# An antibody Fv against a transposase

The binder covers a transposase surface made of neighboring strands, one face of a helix and a loop near the start of the chain. Nonpolar side chains lie across this patch, with charged ones at its edges.

Target sequence: MSAPIVVHHSAPTGGRVVTINGEMVGLVHDDHGLIELLRRAGVYDAEHCLDDPHWIEWHGGPAHRYEAA

Starting design: VH: EVQLQQSGAELVKPGASVKLSCTASGFDITEGSIHWVKQRPEQGLEWIGRIIPSTGDTRYDPKFQGKATITADTSSNSAYLQVSSLTSEDTAVYYCARPDDDNGVLAYWGQGTSVTVSS VL: DIQMTQTTSSLSASLGDRVTISCRASQDDLGVPNWYQQKPDGTVKLLIYYIAELDSGVPSRFSGSGSGTDYSLTISNLEQEDVATYFCQQVVLFIYTFGGGTKLEIK

Co-folded model of the target and the binder:
Amino acid sequence: MSAPIVVHHSAPTGGRVVTINGEMVGLVHDDHGLIELLRRAGVYDAEHCLDDPHWIEWHGGPAHRYEAA
Amino acid sequence: EVQLQQSGAELVKPGASVKLSCTASGFDITEGSIHWVKQRPEQGLEWIGRIIPSTGDTRYDPKFQGKATITADTSSNSAYLQVSSLTSEDTAVYYCARPDDDNGVLAYWGQGTSVTVSS
Amino acid sequence: DIQMTQTTSSLSASLGDRVTISCRASQDDLGVPNWYQQKPDGTVKLLIYYIAELDSGVPSRFSGSGSGTDYSLTISNLEQEDVATYFCQQVVLFIYTFGGGTKLEIK
């Protein structure tokens, strides 16, 4: 069962697209941006989700890294 | 092959309602979401909203709250857009669209349904 | 509300030209700009997603760029089949917003 939050591979210009249940939410450039985006999307306790594989998957690159590929 | 087939053109009177259909083939609508987009004559595209047919969950652009109602029937693999209290502002082509499973972007579009509101 | 502005509503260019279509988001937000092509017959197709990623089957003469609030679509070596209206589109917090479109014609 895949996690509801997906942080996709880095865009060519940097940053990573985020989806929740397959729906686009936004583009983020660091963990602070990700946490703010998730909070605005209604994810409670977003700070504690970033390393919980039940809640979040990091595709195509290491967690917490946002540099252009 | 993913395809979205939309119902035919509608000519309707002001004050009435219209219900447009979008039937999927090549995929099951419960696997994702179905979106609706409006385009008035010689104008741009406006997102109306979307439904997640597996849960019935809907989301609308605030401009269309109370004006548009999106539903789905999983047994017919179809989604519907109802537009109520029709005025000349509702004269438009209405598209349905489906996001790509991998990137979430509206990659698959129906052919559009023309609605004309005329007294 | 996020608004996407394409200040150029109509653009004429010659075959072989390099054409740039601009799009501005009303806020420096966490949006993800995409680009769509609508042919004269009404057919809508995704061209570019995530700012600069070409959709499958899109010719390499199309490219996207930008950051912050300012984004652009570039068509190098313009061809007759590129006659269309081009829309930028952004998604933020599940809300989809399209620009007003730029109609491209060949003179």

Numbering runs sequentially along each chain. Binder residues carry VH or VL, and unprefixed residues belong to the target. All structures and binding changes here are computed predictions, with none measured.

## The strand and the adjoining helix

Step 1. Does VL Phe94→Tyr weaken or strengthen the predicted grip on the target?

Result: It strengthens it, and the swap is kept. In CDR-L3, phenylalanine touches Ile20, Glu23, Val25 and Ala41, while tyrosine retains only Glu23 and Val25. A hydroxyl may suit this partly polar spot, but the contacts do not explain the gain.

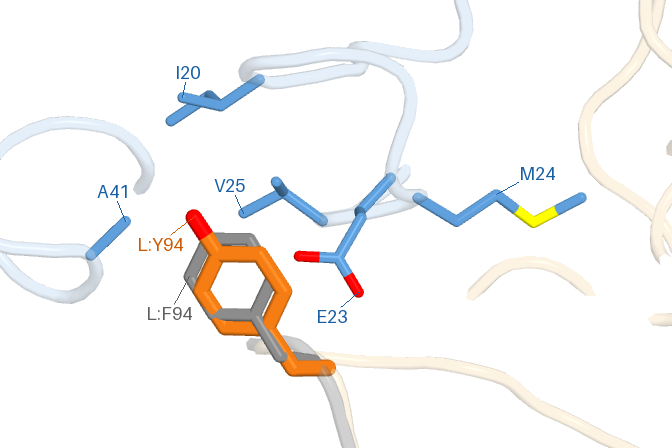
VL Phe94→Tyr near Ile20, Glu23, Val25 and Ala41, with the old side chain gray, the new one orange and target residues blue. In every panel, a dashed line is a polar contact in that particular model; the text follows the consensus of the predictions, so the two can differ.

Step 2. Is VL Leu30→Met + Gly31→Asn + Tyr50→Ser + Leu93→Val predicted to bind more strongly or more weakly than the best design so far?

Result: More weakly, so it is dropped. VL Met30 reaches further along the helix, but VL Val93 loses Leu37. The small VL Ser50 only grazes Val17, which VL Val32 also releases. Thinner nonpolar cover may be the cost, though no swap is isolated.

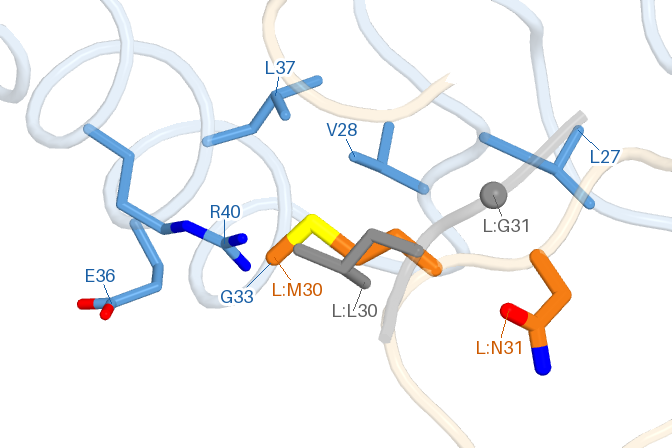
VL Leu30→Met + Gly31→Asn beside Leu27, Glu36 and Leu37.

Step 3. Would VL Tyr94→Gly be expected to outcompete the best design so far?

Result: No, it would plausibly lose, and tyrosine stays. Glycine gives up the packing against Glu23 and Val25, and VH Val105 slips off Met24. This position seems to need a side chain that reaches the strand.

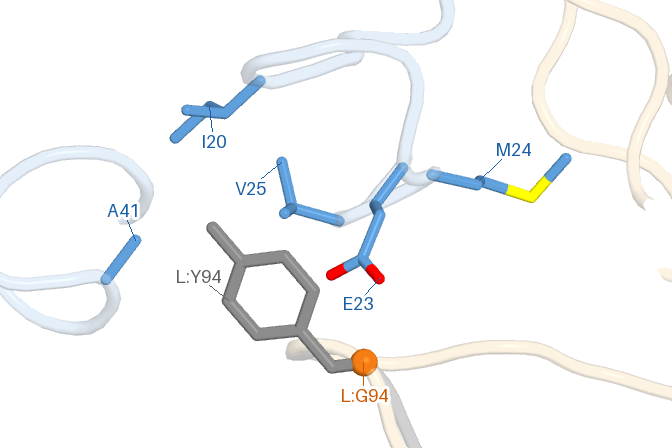
VL Tyr94→Gly near Glu23, Met24 and Val25.

Step 4. Does VH Gly104→Asn + VL Asp29→His + Val32→Ile + Tyr94→Thr improve predicted binding?

Result: No, it is roughly neutral and is not adopted. VL His29 hydrogen-bonds to Glu36, while VL Asp28 takes over the salt bridge to Arg40. VL Ile32 loses Val17, and VH Asn104 settles against Met24. VL Thr94 loses Val25 but keeps Glu23 and forms a backbone hydrogen bond with Met24. Gains and losses may cancel.

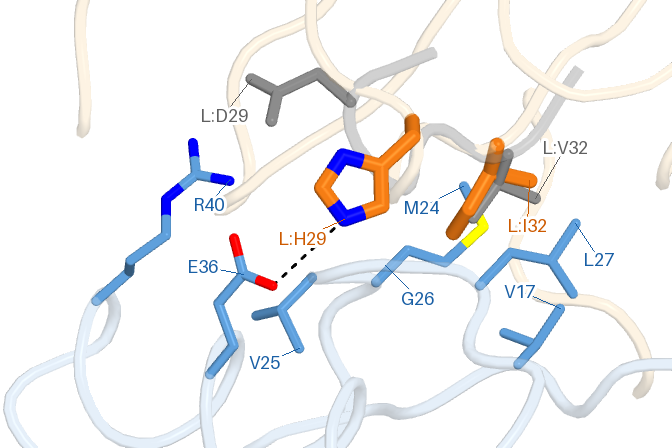
VL Val32→Ile + Asp29→His among Val17, Met24, Glu36 and Arg40.

## The edges at Glu23 and Pro12

Step 5. Is VH Arg50→Leu modelled as a poorer binder than the best design so far?

Result: Yes, a poorer one, so arginine stays. Its salt bridge from CDR-H2 to Glu23 disappears, and leucine finds no lasting contact. VH Ser33 picks up hydrogen bonding to Glu23, which apparently cannot replace the charge pairing.

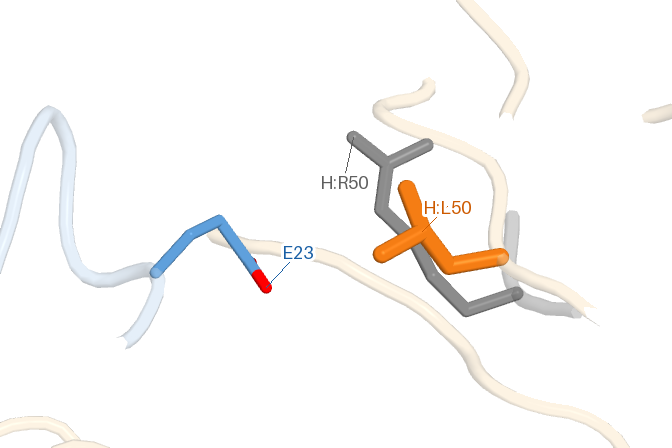
VH Arg50→Leu beside Glu23.

Step 6. Does VL Ala52→Phe loosen or tighten the predicted grip?

Result: It loosens it, and alanine stays. Both side chains rest on Pro12 from CDR-L2, and phenylalanine also reaches Thr13. The added contact leaves the loss unexplained, though a bulky ring may fit awkwardly against this loop.

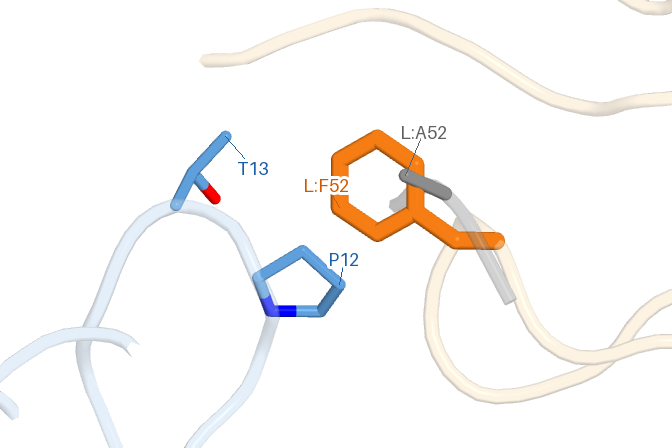
VL Ala52→Phe against Pro12 and Thr13.

## Across Val17, Met24 and the helix

Step 7. Which describes VL Leu30→Gly + Tyr50→Phe + Val92→Phe in the model: a stronger binder than the best design so far, or a weaker one?

Result: A far stronger binder, and all three swaps carry forward. VL Val92 only brushes Val25, whereas VL Phe92 lies against Leu37 and Arg40, whose long side chains suit an aromatic ring. VL Gly30 gives up Leu37 but keeps its backbone hydrogen bond with Leu27, perhaps making room for that ring. VL Phe50 adds His8 and Met24 to its Val17 contact.

Hydrogen bonds also appear from the backbone of VL Gly66 to Thr13, and between the backbones of VL Tyr94 and Met24. The gain comes despite losing the VL Asp29 salt bridge to Arg40, and the credit belongs to the combination.

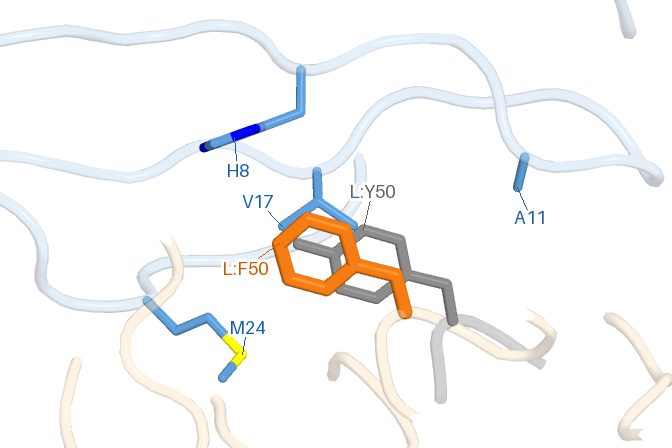
VL Tyr50→Phe among His8, Val17 and Met24.

Step 8. Would VH Val105→Ile + VL Asn34→Asp + Glu53→Pro + Phe92→Tyr outcompete the best design so far?

Result: No, it is predicted to lose by a wide margin and is discarded. VL Tyr92 keeps Leu37 and hydrogen-bonds to Arg40, but VL Pro53 trades a hydrogen bond to His9 for packing on Pro12. VH Ile105 and VL Asp34 draw back from Met24, and VL Val32 loses Val17, Met24 and Gly26. Uncovering these strands is a plausible cause.

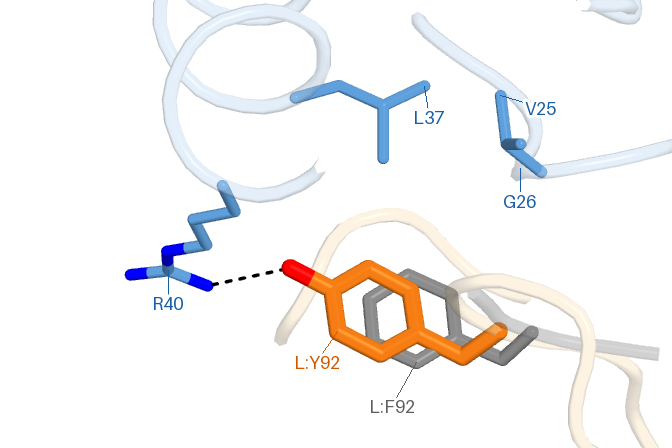
VL Phe92→Tyr beside Leu37 and Arg40.

Step 9. Does VL Gly31→Glu + Val32→Thr + Phe50→Leu + Phe92→Leu improve computed binding?

Result: No, it makes it much worse, and none is kept. The polar VL Thr32 retains only Leu27, VL Leu50 retains only Val17, and VL Leu92 merely skims the helix. VL Glu31 finds no partner, and the backbone bond from VL Gly30 to Leu27 breaks. The returning salt bridge to Arg40 apparently cannot offset so much lost packing.

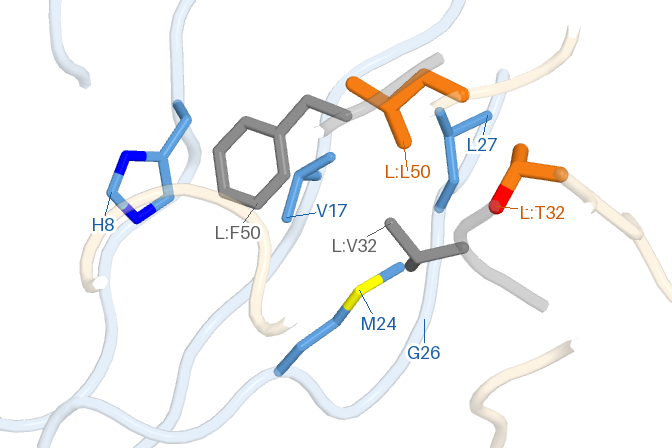
VL Phe50→Leu + Val32→Thr near His8, Val17, Met24 and Leu27.

Step 10. Is VH Asp102→Glu + VL Phe50→Tyr + Tyr94→Phe + Tyr96→Phe predicted to bind more poorly than the best design so far?

Result: No, it binds better in the model and becomes the best design so far. VL Phe96 meets the nonpolar Met24, where tyrosine had no stable contact, and VL Phe94 regains Ile20 and Ala41. VL Tyr50 keeps the same partners, and VH Glu102 remains peripheral. The added packing may explain the gain, but since step 1 favors tyrosine at VL 94, reversing that swap need not itself be helpful.

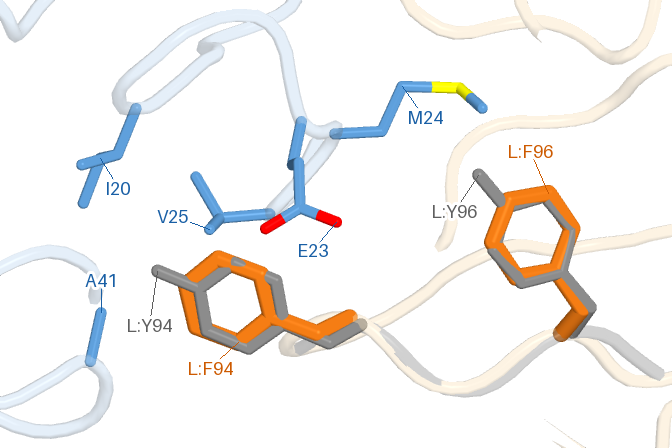
VL Tyr94→Phe + Tyr96→Phe near Ile20, Met24, Val25 and Ala41.

## The helix face at Leu37 and Arg40

Step 11. Does VH Gly104→Ala + VL Gly30→Thr + Phe92→Val + Leu93→Ala weaken or strengthen the modelled grip?

Result: It weakens it greatly, and the set is dropped. VL Thr30 and VL Ala93 preserve their backbone bonds, and VH Ala104 gains Met24. However, VL Val92 hardly reaches Leu37 and Arg40, and contacts with His8 and Val17 are lost elsewhere. Shorter side chains facing the helix may unsettle the wider fit.

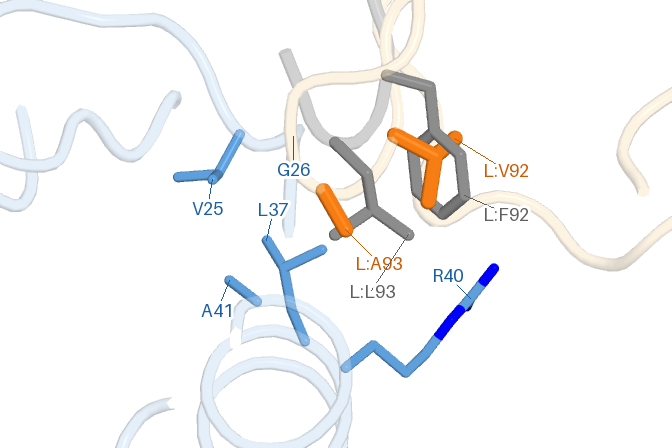
VL Leu93→Ala + Phe92→Val facing Val25, Leu37, Arg40 and Ala41.

Step 12. Is VL Phe92→Ser a stronger or a weaker predicted binder than the best design so far?

Result: A weaker one, so phenylalanine stays. Serine loses Leu37 and Arg40 and only brushes Val25. This lone swap supports the inference that the ring contributes by covering the helix.

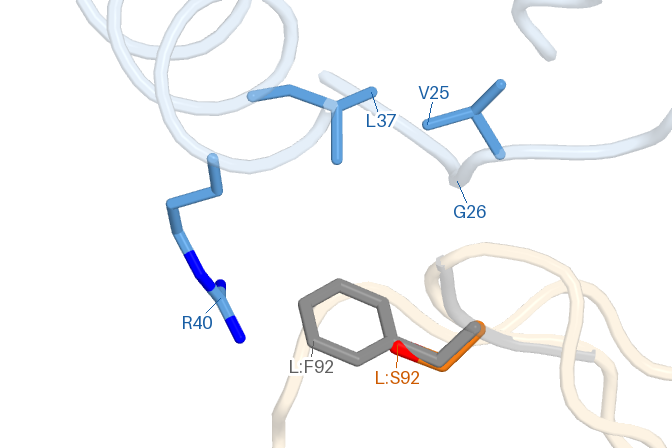
VL Phe92→Ser near Val25, Leu37 and Arg40.

Step 13. Would VH Asn103→Thr + Gly104→Ala + VL Phe92→Leu be expected to outcompete the best design so far?

Result: No, it would plausibly lose, and it is set aside. In CDR-H3, VH Thr103 sheds faint contacts and VH Ala104 meets Met24, which VL Phe96 leaves. VL Leu92 again only skims the helix, suggesting that nonpolar character without the ring's reach is insufficient, though the VH swaps may share the cost.

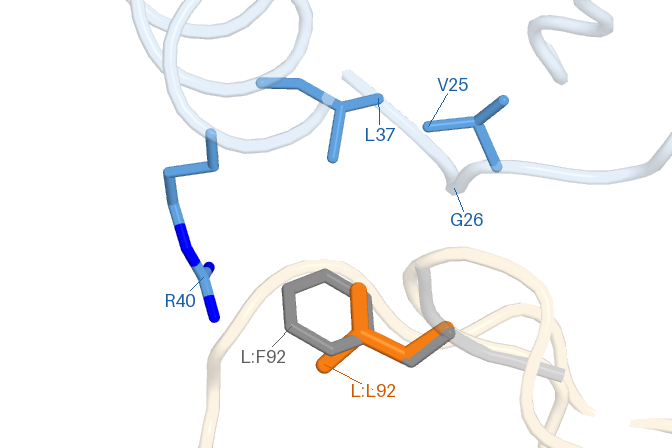
VL Phe92→Leu beside Leu37 and Arg40.

## Either side of Met24

Step 14. Does VL Phe94→Arg improve predicted binding?

Result: No, it is about neutral, and phenylalanine is retained. Arginine loses Ile20 and Ala41 but keeps Glu23, Val25 and the backbone bond with Met24. Its new salt bridge to Glu23 plausibly repays the lost packing.

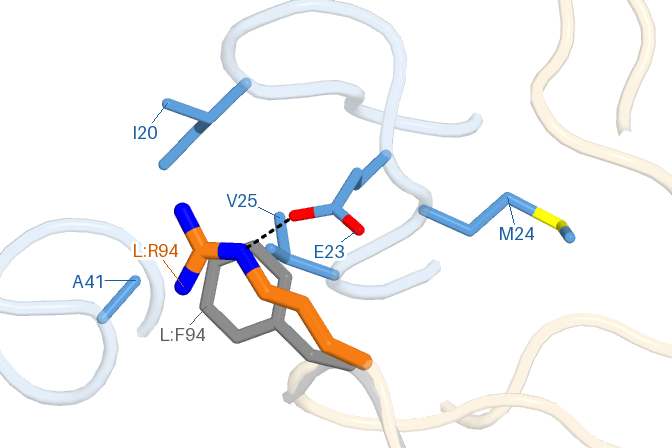
VL Phe94→Arg near Ile20, Glu23, Val25 and Ala41.

Step 15. Is VL Tyr50→Ile computed to be a poorer binder than the best design so far?

Result: Yes, far poorer, so tyrosine stays. Isoleucine holds Val17 but loses His8 and Met24, while VH Val105 and VL Phe96 also leave Met24. A broad ring seems to support this whole cluster, consistent with the losing variants carrying serine or leucine here.

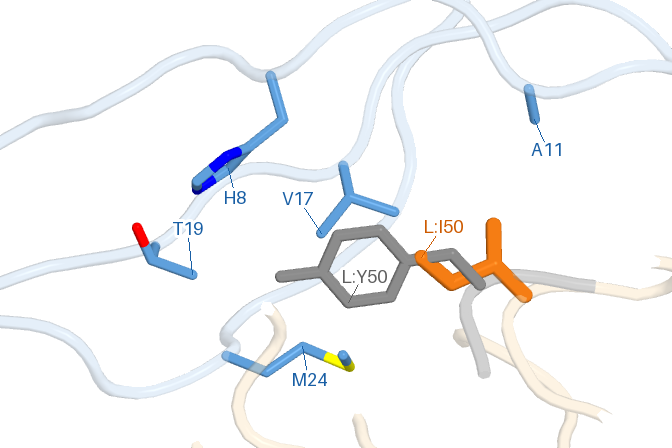
VL Tyr50→Ile among His8, Val17 and Met24.

## What this target wants

The best design overall comes from step 10. It has a confidently modelled interface and is predicted to bind far better than the start, from which it differs by VH Asp102→Glu + VL Leu30→Gly + Val92→Phe + Tyr96→Phe.

Final design: VH: EVQLQQSGAELVKPGASVKLSCTASGFDITEGSIHWVKQRPEQGLEWIGRIIPSTGDTRYDPKFQGKATITADTSSNSAYLQVSSLTSEDTAVYYCARPDDENGVLAYWGQGTSVTVSS VL: DIQMTQTTSSLSASLGDRVTISCRASQDDGGVPNWYQQKPDGTVKLLIYYIAELDSGVPSRFSGSGSGTDYSLTISNLEQEDVATYFCQQVFLFIFTFGGGTKLEIK

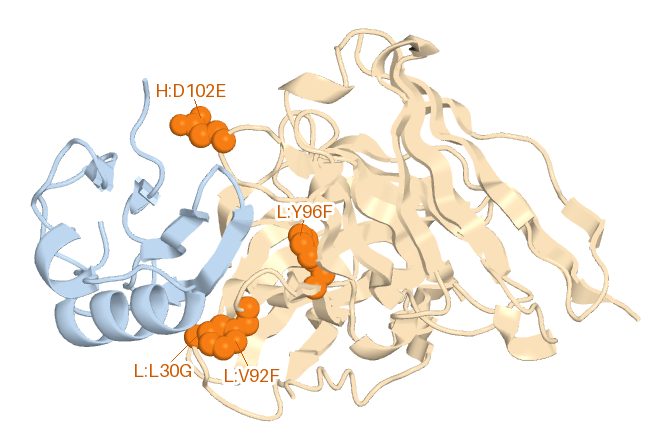
The final complex, with the target pale blue, the binder pale orange and side chains that differ from the start as orange spheres.

The predictions favor nonpolar cover over Val17 and Met24, supplied by tyrosine or phenylalanine at VL 50 together with VL Val32, VL Val91, VL Phe96 and VH Val105. They favor phenylalanine at VL 92 against Leu37 and Arg40, and VH Arg50 paired with Glu23. Backbone hydrogen bonds from VL 30, 93 and 94 line the target's strand. VL 94 accepts aromatic or positively charged side chains that reach Glu23.

The predictions argue against replacing the rings at VL 50 and 92 with smaller side chains, placing glycine at VL 94, removing the charge at VH 50, or putting a bulky ring at VL 52.